The target is a PqqD family peptide modification chaperone from Clostridium sp., or possibly one domain of it. The site is a stretch of β-strands bearing aromatic and aliphatic side chains, together with the neighboring helices and loops. The binder is a nanobody, with residues numbered sequentially along each chain. All structures and binding changes described here come from a computational model, and none has been measured.

Target sequence: MLNLESKVIVNKTIETMDIDNEKAMIDLDTGKYYTLNETATVIWDCINSNCSVGDVVEKLISIYEIDIDECIENVNLFLEELEGNGLLKIG

Starting nanobody: QVQLVESGGGLVQPGGSLRLSCAASGFISRIEAMAWFRQAPGKEREGVSWLFARVDPTTYVDSVKDRFTISRHNANNTVYLQMNMLKPEDTAIYYCAAFVKTGEAGLDEPEEYWGQGTQVTVSS

Predicted complex (target, then binder):
């Protein structure tokens, strides 16, 4: 399980708003607006609780019927997308 | 498509107030959020305030907190920006923006629609 102990640091200039089970996000530095679907919101909320990539994967497997290796890959791709948009830092 | 028309700009003295209006028309039922942006001479366009279609809390950048208020009137699909305690630094073209969800992707960048802008000038 690649890098399950990795921690992520959320960009503190991101303002969020809960809309049902989804999330709206604003980067106050750039003014860009984003939305997260229901699954992405679960991931985001977990990483904001000071959890590791492994914690996120464990949470998702508890909710969804998904292969663990597929889950790890999807989580990593999503986190890379967030990092590419400046919404978090992987460290 | 969404069309946005701003109004309410003008010349005002420091310490004064203005109320900007943004009327939305077209496919407005899909608007998830509306916002005000501004662009001062020689500067990049920056966000000012955001309002969300389905929830009450609003968001402001620090430089306008406690002076500006964003609000909406759902019956006429209009969003307002009440600007109080205006400073020369608030001089800018103010733009209304609307954000429309484009899909169901995990991270989505909504489609953006912009108004023509309205000039606000704060000087003696």
């Amino acid at each position: 399980m690649l890098n399950l102990e990795s921690k992520v640091i959320v960009n503190k200039t991101i303002e969020t708003m809960d809309i049902d089970n989804e999330k709206a996000m604003i980067d106050l530095d750039t003014g860009k607006y984003y939305t997260l679907n229901e699954t992405a919101t679960v991931i985001w909320d977990c990483i904001n609780s000071n959890c590791s990539v492994g914690d996120v994967v464990e949470k998702l497997i508890s909710i969804y019927e998904i292969d663990i290796d597929e889950c790890i890959e999807n989580v990593n791709l999503f986190l890379e997308e967030l990092e590419g948009n400046g919404l978090l830092k992987i460290g | 498509q969404v069309q946005l028309v701003e109004s309410g700009g003008g010349l005002v003295q420091p310490g004064g107030s203005l109320r900007l209006s943004c009327a939305a028309s077209g496919f407005i039922s899909r608007i998830e959020a509306m916002a005000w942006f501004r662009q001062a001479p020689g500067k990049e366009r920056e966000g000012v305030s955001w309002l969300f279609a389905r929830v009450d809390p609003t968001t402001y950048v620090d430089s306008v907190k406690d002076r500006f208020t964003i609000s909406r009137h759902n019956a006429n699909n209009t969003v307002y920006l009440q600007m109080n305690m205006l400073k020369p630094e608030d001089t800018a073209i103010y733009y209304c923006a609307a954000f429309v969800k484009t899909g169901e992707a995990g991270l989505d960048e909504p489609e953006e629609y912009w108004g023509q802008g309205t000039q606000v000038t704060v000087s003696s």

In the starting design, which is the first lead, CDR2 rests on target Met17, Ile19, Ile26 and their neighbors. Binder Ala33, Phe52, Phe99 and Pro110 gather around target Tyr33. The CDR3 backbone hydrogen-bonds to target Thr35 and Asn37, and binder Leu107 reaches between strand and helix.

The R54Y and G106Q variant looks like neither a better nor a worse binder than the current lead in the predictions. Tyr54 lies against target Ile19, as the arginine does. Gln106 keeps the glycine's backbone hydrogen bond to target Asn37 and adds packing against Asn37, Ala40 and Phe78, while binder Val55 loses touch with target Ile19. The added contact brings no net gain, and neither mutation is kept.

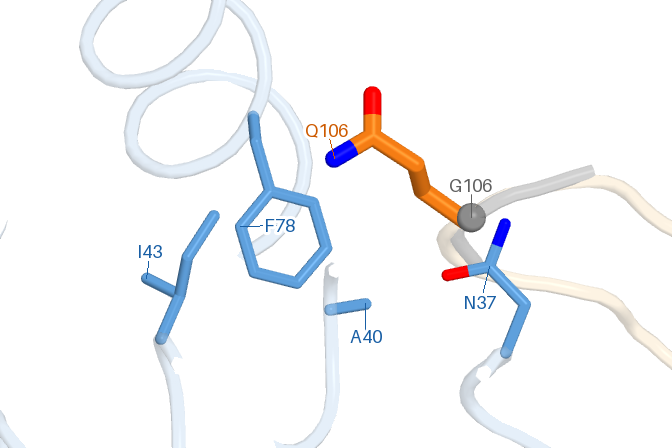
G106Q is shown with the old residue in gray, the new one in orange, and target Asn37, Ala40, Ile43 and Phe78 in blue. Each close-up shows one of several predicted models, with close polar atoms joined by dashes; only those that persist from model to model count as bonds in the text.

For V55H with L107T, the takeaway is that predicted binding deteriorates sharply. In the lead, Val55 touches target Met17 and Ile19, and Leu107 sits among target Tyr34, Leu36, Glu81, Leu82 and Leu87. The variant cannot be placed reliably on the target, so its contacts are unknown. Both mutations put more polar side chains at largely hydrophobic surfaces, and either could be responsible. The lead is unchanged.

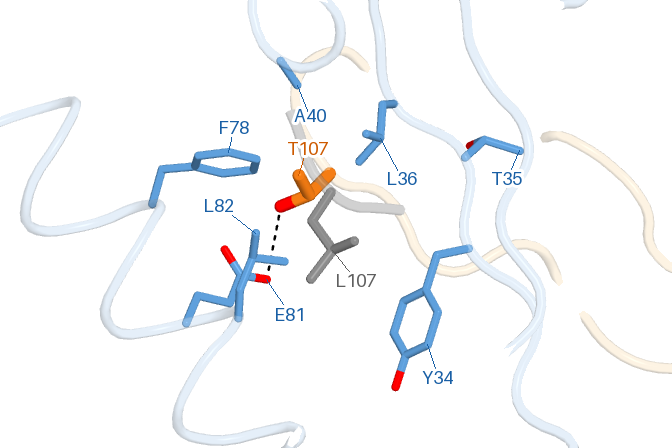
L107T is shown among target Tyr34, Leu36, Phe78, Glu81 and Leu82.

R54F with P110L appears strongly detrimental to predicted binding. The lead's Arg54 contacts target Ile19 and its Pro110 contacts target Tyr33, but the variant has no dependable structure for comparison. One mutation removes a charge and the other frees the CDR3 backbone from proline's ring. Their effects cannot be separated here, and the pair is dropped.

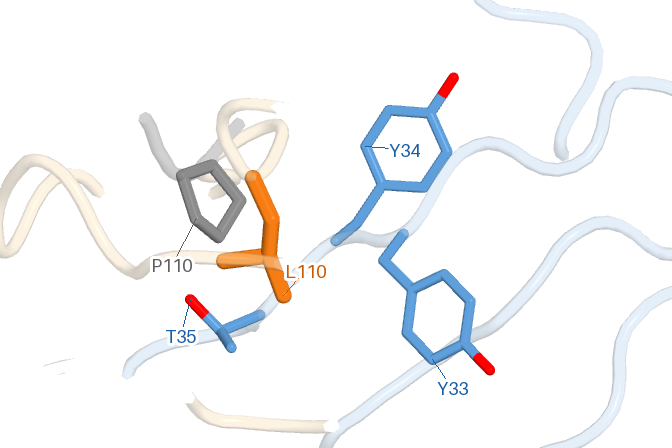
P110L is shown beside target Tyr33, Tyr34 and Thr35.

The D108H and P110L variant is predicted to be a much worse binder than the current lead. In the lead, Asp108 pairs its backbone with that of target Thr35, close to where Pro110 meets target Tyr33. The variant's placement is again uncertain. Changing two nearby residues might disturb the way this segment lies along the target strand, but no contacts are available to confirm it. The starting design remains the lead.

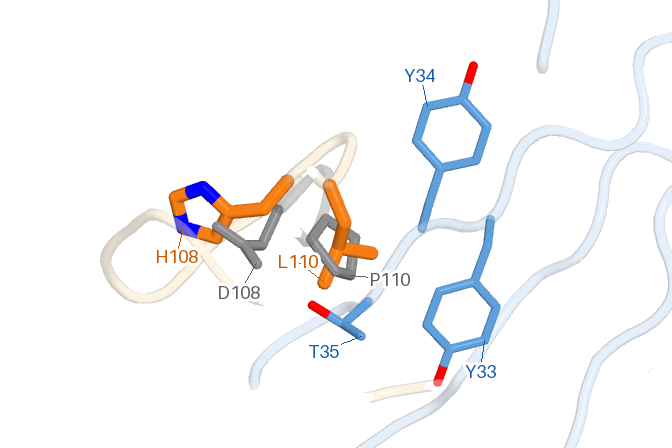
D108H and P110L are shown along target Tyr33, Tyr34 and Thr35.

With R54K and K101R, computed binding holds steady. Lys54 retains the contact with target Ile19 and adds a salt bridge to target Asp20, while Arg101 reproduces the lysine's salt bridge to target Glu22. Both mutations preserve a long, positively charged side chain, which plausibly explains why so little changes. Neither is carried forward.

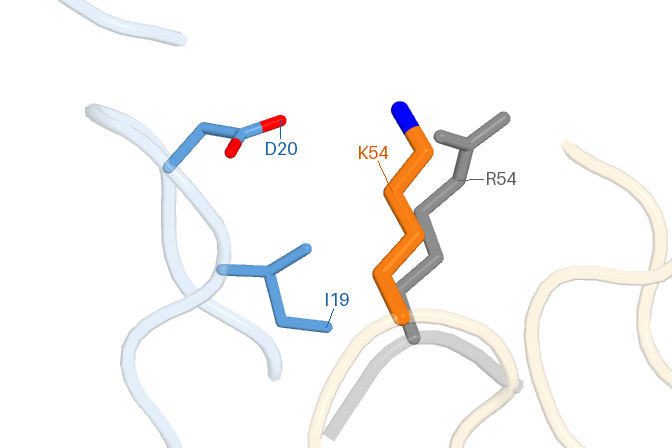
R54K is shown near target Ile19 and Asp20.

F99H with G106A appears beneficial to modelled binding. His99 takes over the phenylalanine's place against target Tyr33. Ala106 maintains the backbone hydrogen bond to target Asn37, and its methyl group now reaches target Phe78. Alanine may help by filling a small space and making the loop less flexible than glycine does, although the histidine could also contribute. This variant becomes the current lead.

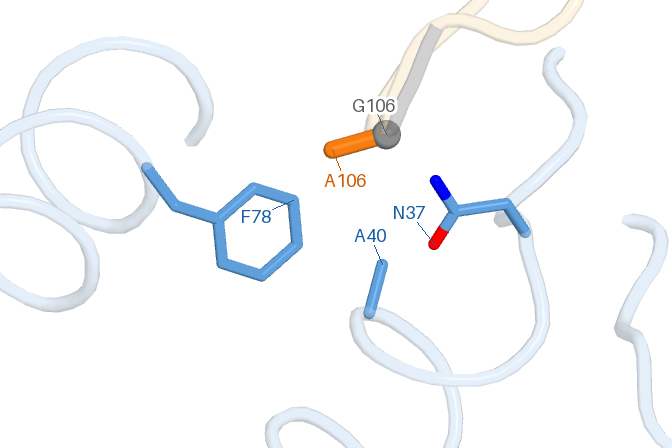
G106A is shown with target Asn37, Ala40 and Phe78.

The A105Y and L107I variant looks like a far worse binder than the current lead in the model. Position 105 only grazes target Asn37, whether it is alanine or tyrosine. Ile107 still meets target Tyr34, Leu36 and Glu81, but it no longer reaches Leu82 and Leu87. Binder Glu104 also loses its backbone hydrogen bond to target Asn37. Isoleucine is the same size as leucine but branches closer to the backbone, so the lost contacts suggest that this pocket is sensitive to shape. Both mutations are discarded.

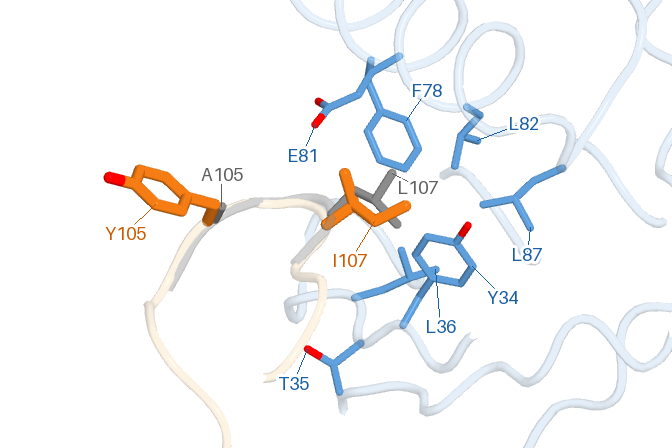
A105Y and L107I are shown with target Tyr34, Leu36, Glu81, Leu82 and Leu87.

For L107Y with D108T, predicted binding deteriorates greatly. Thr108 preserves the backbone bond to target Thr35. Tyr107 keeps the leucine's partners, extends to target Phe78 and Asn85, and hydrogen-bonds to Asn85. These contacts do not explain the loss. A large ring with a polar hydroxyl may fit the pocket poorly, or threonine may be unfavorable at position 108. The lead stays as it is.

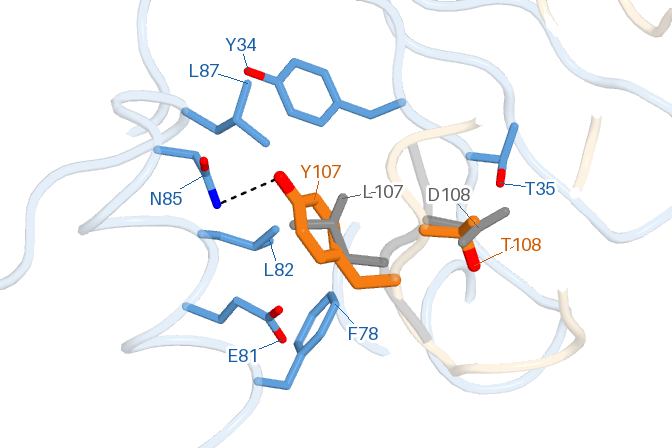
L107Y and D108T are shown with target Tyr34, Thr35, Phe78, Leu82 and Asn85.

K101L with L107E appears highly detrimental to computed binding. The model gives no trustworthy arrangement for this complex. Leucine at position 101 cannot form the lead's salt bridge with target Glu22. Glutamate at position 107 would bring a negative charge among the target's leucines and close to target Glu81. Either change could be costly, and neither is retained.

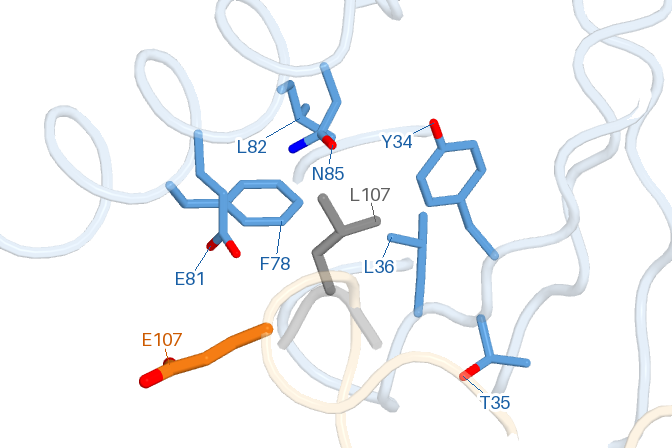
L107E, laid onto the earlier design's pose, is shown with target Tyr34, Leu36, Phe78, Glu81 and Leu82.

The E104D and P110L variant is predicted to be a better binder than the current lead. Pro110 in the lead touches target Tyr33 and Thr35. Leu110 keeps these contacts, adds target Tyr34, and forms a backbone hydrogen bond with Tyr33, consistent with leucine having the amide hydrogen that proline lacks. Asp104 makes no lasting contact, giving up the glutamate's backbone bond to target Asn37 but also its close approach to the like-charged target Glu22.

The surrounding interface shifts as well. Binder Glu32 meets target Tyr33, Lys101 hydrogen-bonds to target Thr35, and Glu109 forms a salt bridge with target Lys32. In CDR2, Phe52, Arg54 and Val55 lose contacts with target Ala24, Asp20 and Met17, respectively. Since P110L fares badly alongside R54F or D108H in the starting design, its value may depend on the residues that accompany it. E104D and P110L both enter the lead.

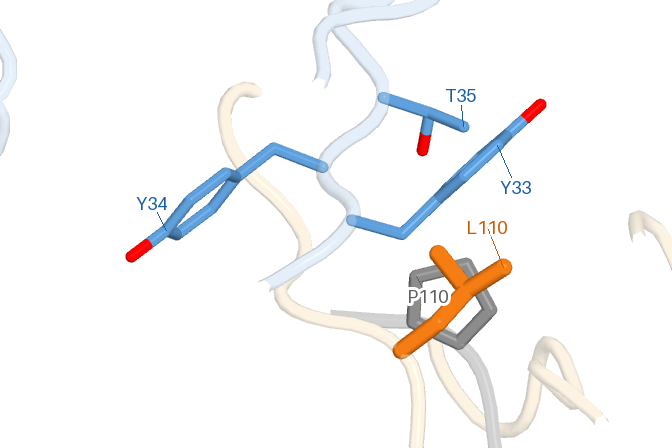
P110L is shown against target Tyr33, Tyr34 and Thr35.

The takeaway for V55A with H99Y is that modelled binding deteriorates. Ala55 touches target Met17 in place of the valine's partner, Ile19. Tyr99 stays against target Tyr33 and adds a hydrogen bond to the backbone of target Gly31. However, binder Glu32 loses contact with Tyr33, and binder Trp50 with Gly31. The larger ring may displace its neighbors, or the smaller alanine may cover too little hydrophobic surface. The variant is set aside.

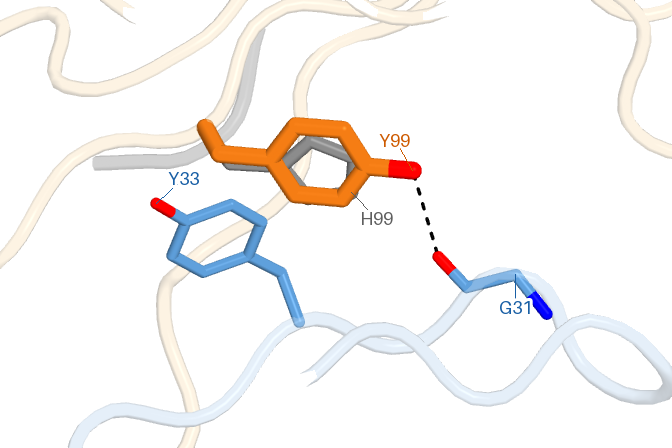
H99Y is shown with target Gly31 and Tyr33.

I28T with D108E appears inconsequential for predicted binding. Binder position 28 has no stable contact with the target in either form. Glu108 keeps the aspartate's charge and its backbone bond to target Thr35, and neighboring Glu109 gains packing against target Lys32. A neutral result is reasonable for a conservative change at a residue that binds through its main chain. The lead does not change.

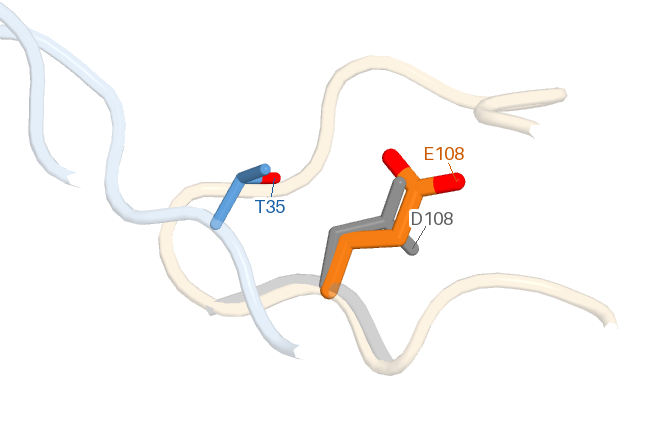
D108E is shown next to target Thr35.

The A106V and L110W variant looks like a much worse binder than the current lead in the predictions. In the lead, Ala106 and Leu110 hydrogen-bond to the backbones of target Asn37 and Tyr33, with their side chains resting on target Phe78 and the Tyr33 to Thr35 stretch. The variant yields no reliable complex. Extra bulk at either position could hold CDR3 too far from the strand to pair with it. Glutamine is tolerated at 106 in an earlier variant, so any penalty from valine more likely reflects its branching than its size. Neither mutation is kept.

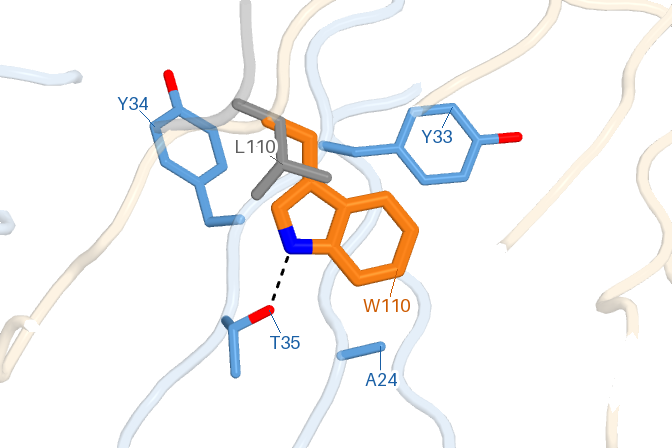
L110W is shown with target Ala24, Tyr33, Tyr34 and Thr35.

With F52V, P57G and D108E together, predicted binding improves. Val52 keeps the phenylalanine's contacts with target Met17 and Tyr33 but exchanges Ile26 for Ile19. Gly57 brushes target Met17, where the lead's proline has no persistent contact, and binder Thr59 now settles against Met17 too. Glu108 retains the backbone bond to target Thr35, and Glu109 again gains packing on target Lys32. Meanwhile, Ala106 loses target Phe78 and Leu110 loses target Tyr34.

Because D108E is neutral when paired with I28T, the CDR2 mutations are the likelier source of the gain. A smaller side chain and a more flexible backbone may let that loop fit around target Met17 and Ile19, although neither mutation is tested alone. All three pass into the lead.

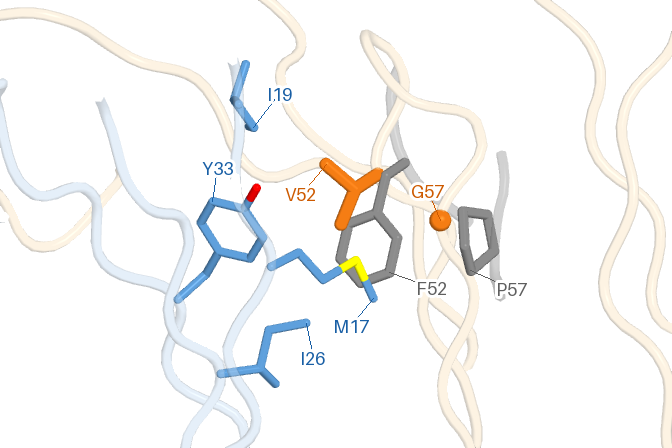
F52V and P57G are shown with target Met17, Ile19, Ile26 and Tyr33.

I28T with V55I appears to make little difference to computed binding. Binder residue 28 again does not engage the target. Ile55 keeps the valine's contact with target Ile19 and also reaches target Met17. The patch seems to accept a slightly larger aliphatic group without rewarding it, and the mutations are not adopted.

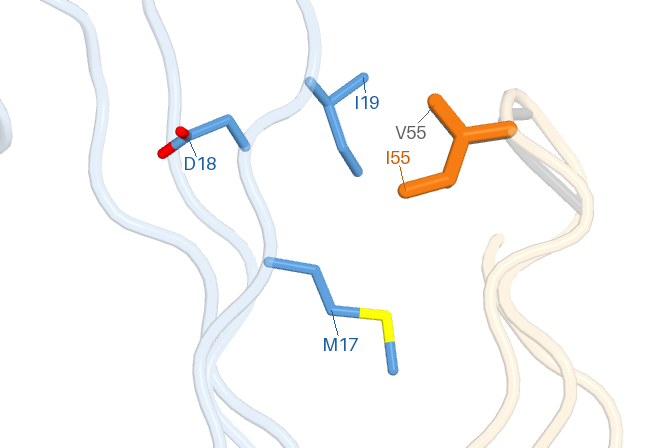
V55I is shown beside target Met17, Asp18 and Ile19.

The A33S and E112T variant is expected to bind about as well as the current lead. Binder Ser33 sits against target Tyr33 just as the alanine does. Thr112 gives up the glutamate's glancing contacts with target Gly31 and Lys32, and the salt bridge from binder Glu109 to Lys32 disappears. That bridge may contribute little, as is common for charge pairs exposed to water. The lead is retained.

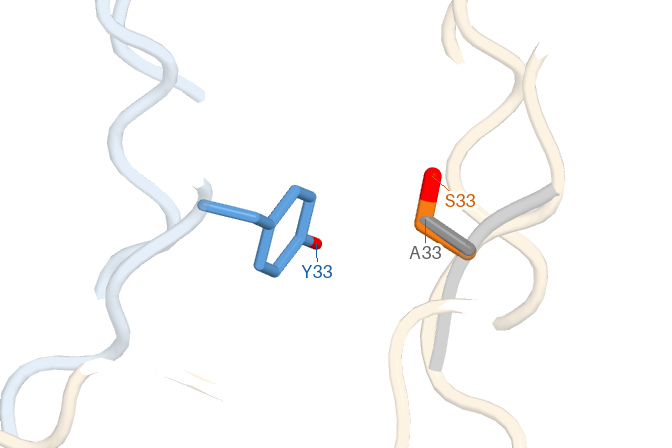
A33S in the binder is shown against target Tyr33.

For T58A with K101R, predicted binding holds steady. Position 58 makes only marginal contact with target Met17 before and after. Arg101 replaces the lysine's hydrogen bond to target Thr35 with packing on that residue and a salt bridge to target Glu22, apparently an even exchange. Neither mutation is carried forward.

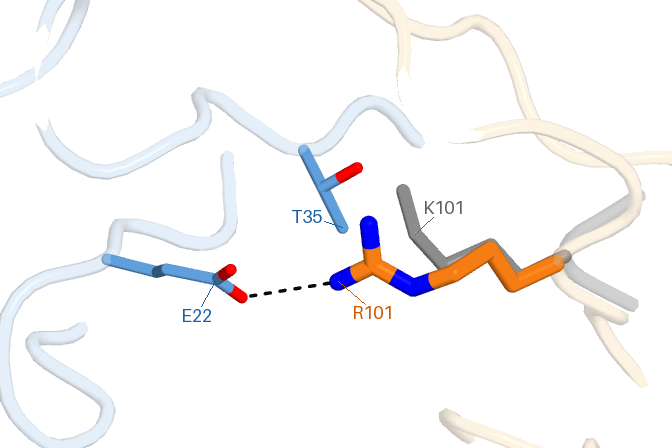
K101R is shown with target Glu22 and Thr35.

The best design overall carries F52V, P57G, F99H, E104D, G106A, D108E and P110L. It is predicted to bind far better than the starting nanobody, and its interface is modelled with confidence.

Final nanobody: QVQLVESGGGLVQPGGSLRLSCAASGFISRIEAMAWFRQAPGKEREGVSWLVARVDGTTYVDSVKDRFTISRHNANNTVYLQMNMLKPEDTAIYYCAAHVKTGDAALEELEEYWGQGTQVTVSS

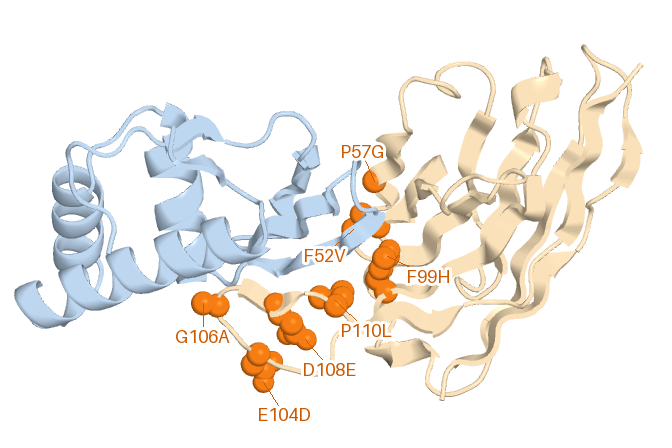
The final complex is shown with the target in pale blue, the binder in pale orange, and side chains that differ from the start as orange spheres.

Against this target, the predictions favor a CDR3 that runs along the target's strand, with the backbones of binder residues 106, 108 and 110 hydrogen-bonded to target Asn37, Thr35 and Tyr33. The preferred combination has alanine at 106, an acidic residue at 108 and leucine at 110, along with a short aspartate at 104 that stays clear of target Glu22. Leucine is favored at 107, in the pocket lined by target Tyr34, Leu36, Glu81, Leu82 and Leu87. Every variant with threonine, isoleucine, tyrosine or glutamate there fares far worse, although each also carries a second mutation.

Around target Tyr33, the predictions accept alanine or serine at binder position 33 and histidine at 99. Either lysine or arginine serves at 101, near target Glu22 and Thr35. Over target Met17, Ile19, Ile26 and Leu28, they favor a hydrophobic CDR2 face with Trp50 retained, Val52 paired with Gly57, and valine or isoleucine at 55. Besides replacing Leu107, the changes to avoid are A106V with L110W and V55A with H99Y, as well as P110L with R54F or D108H. Extra contacts or salt bridges alone do not reliably improve predicted binding, which seems to depend more on side chains that fit while leaving the backbone pairing intact.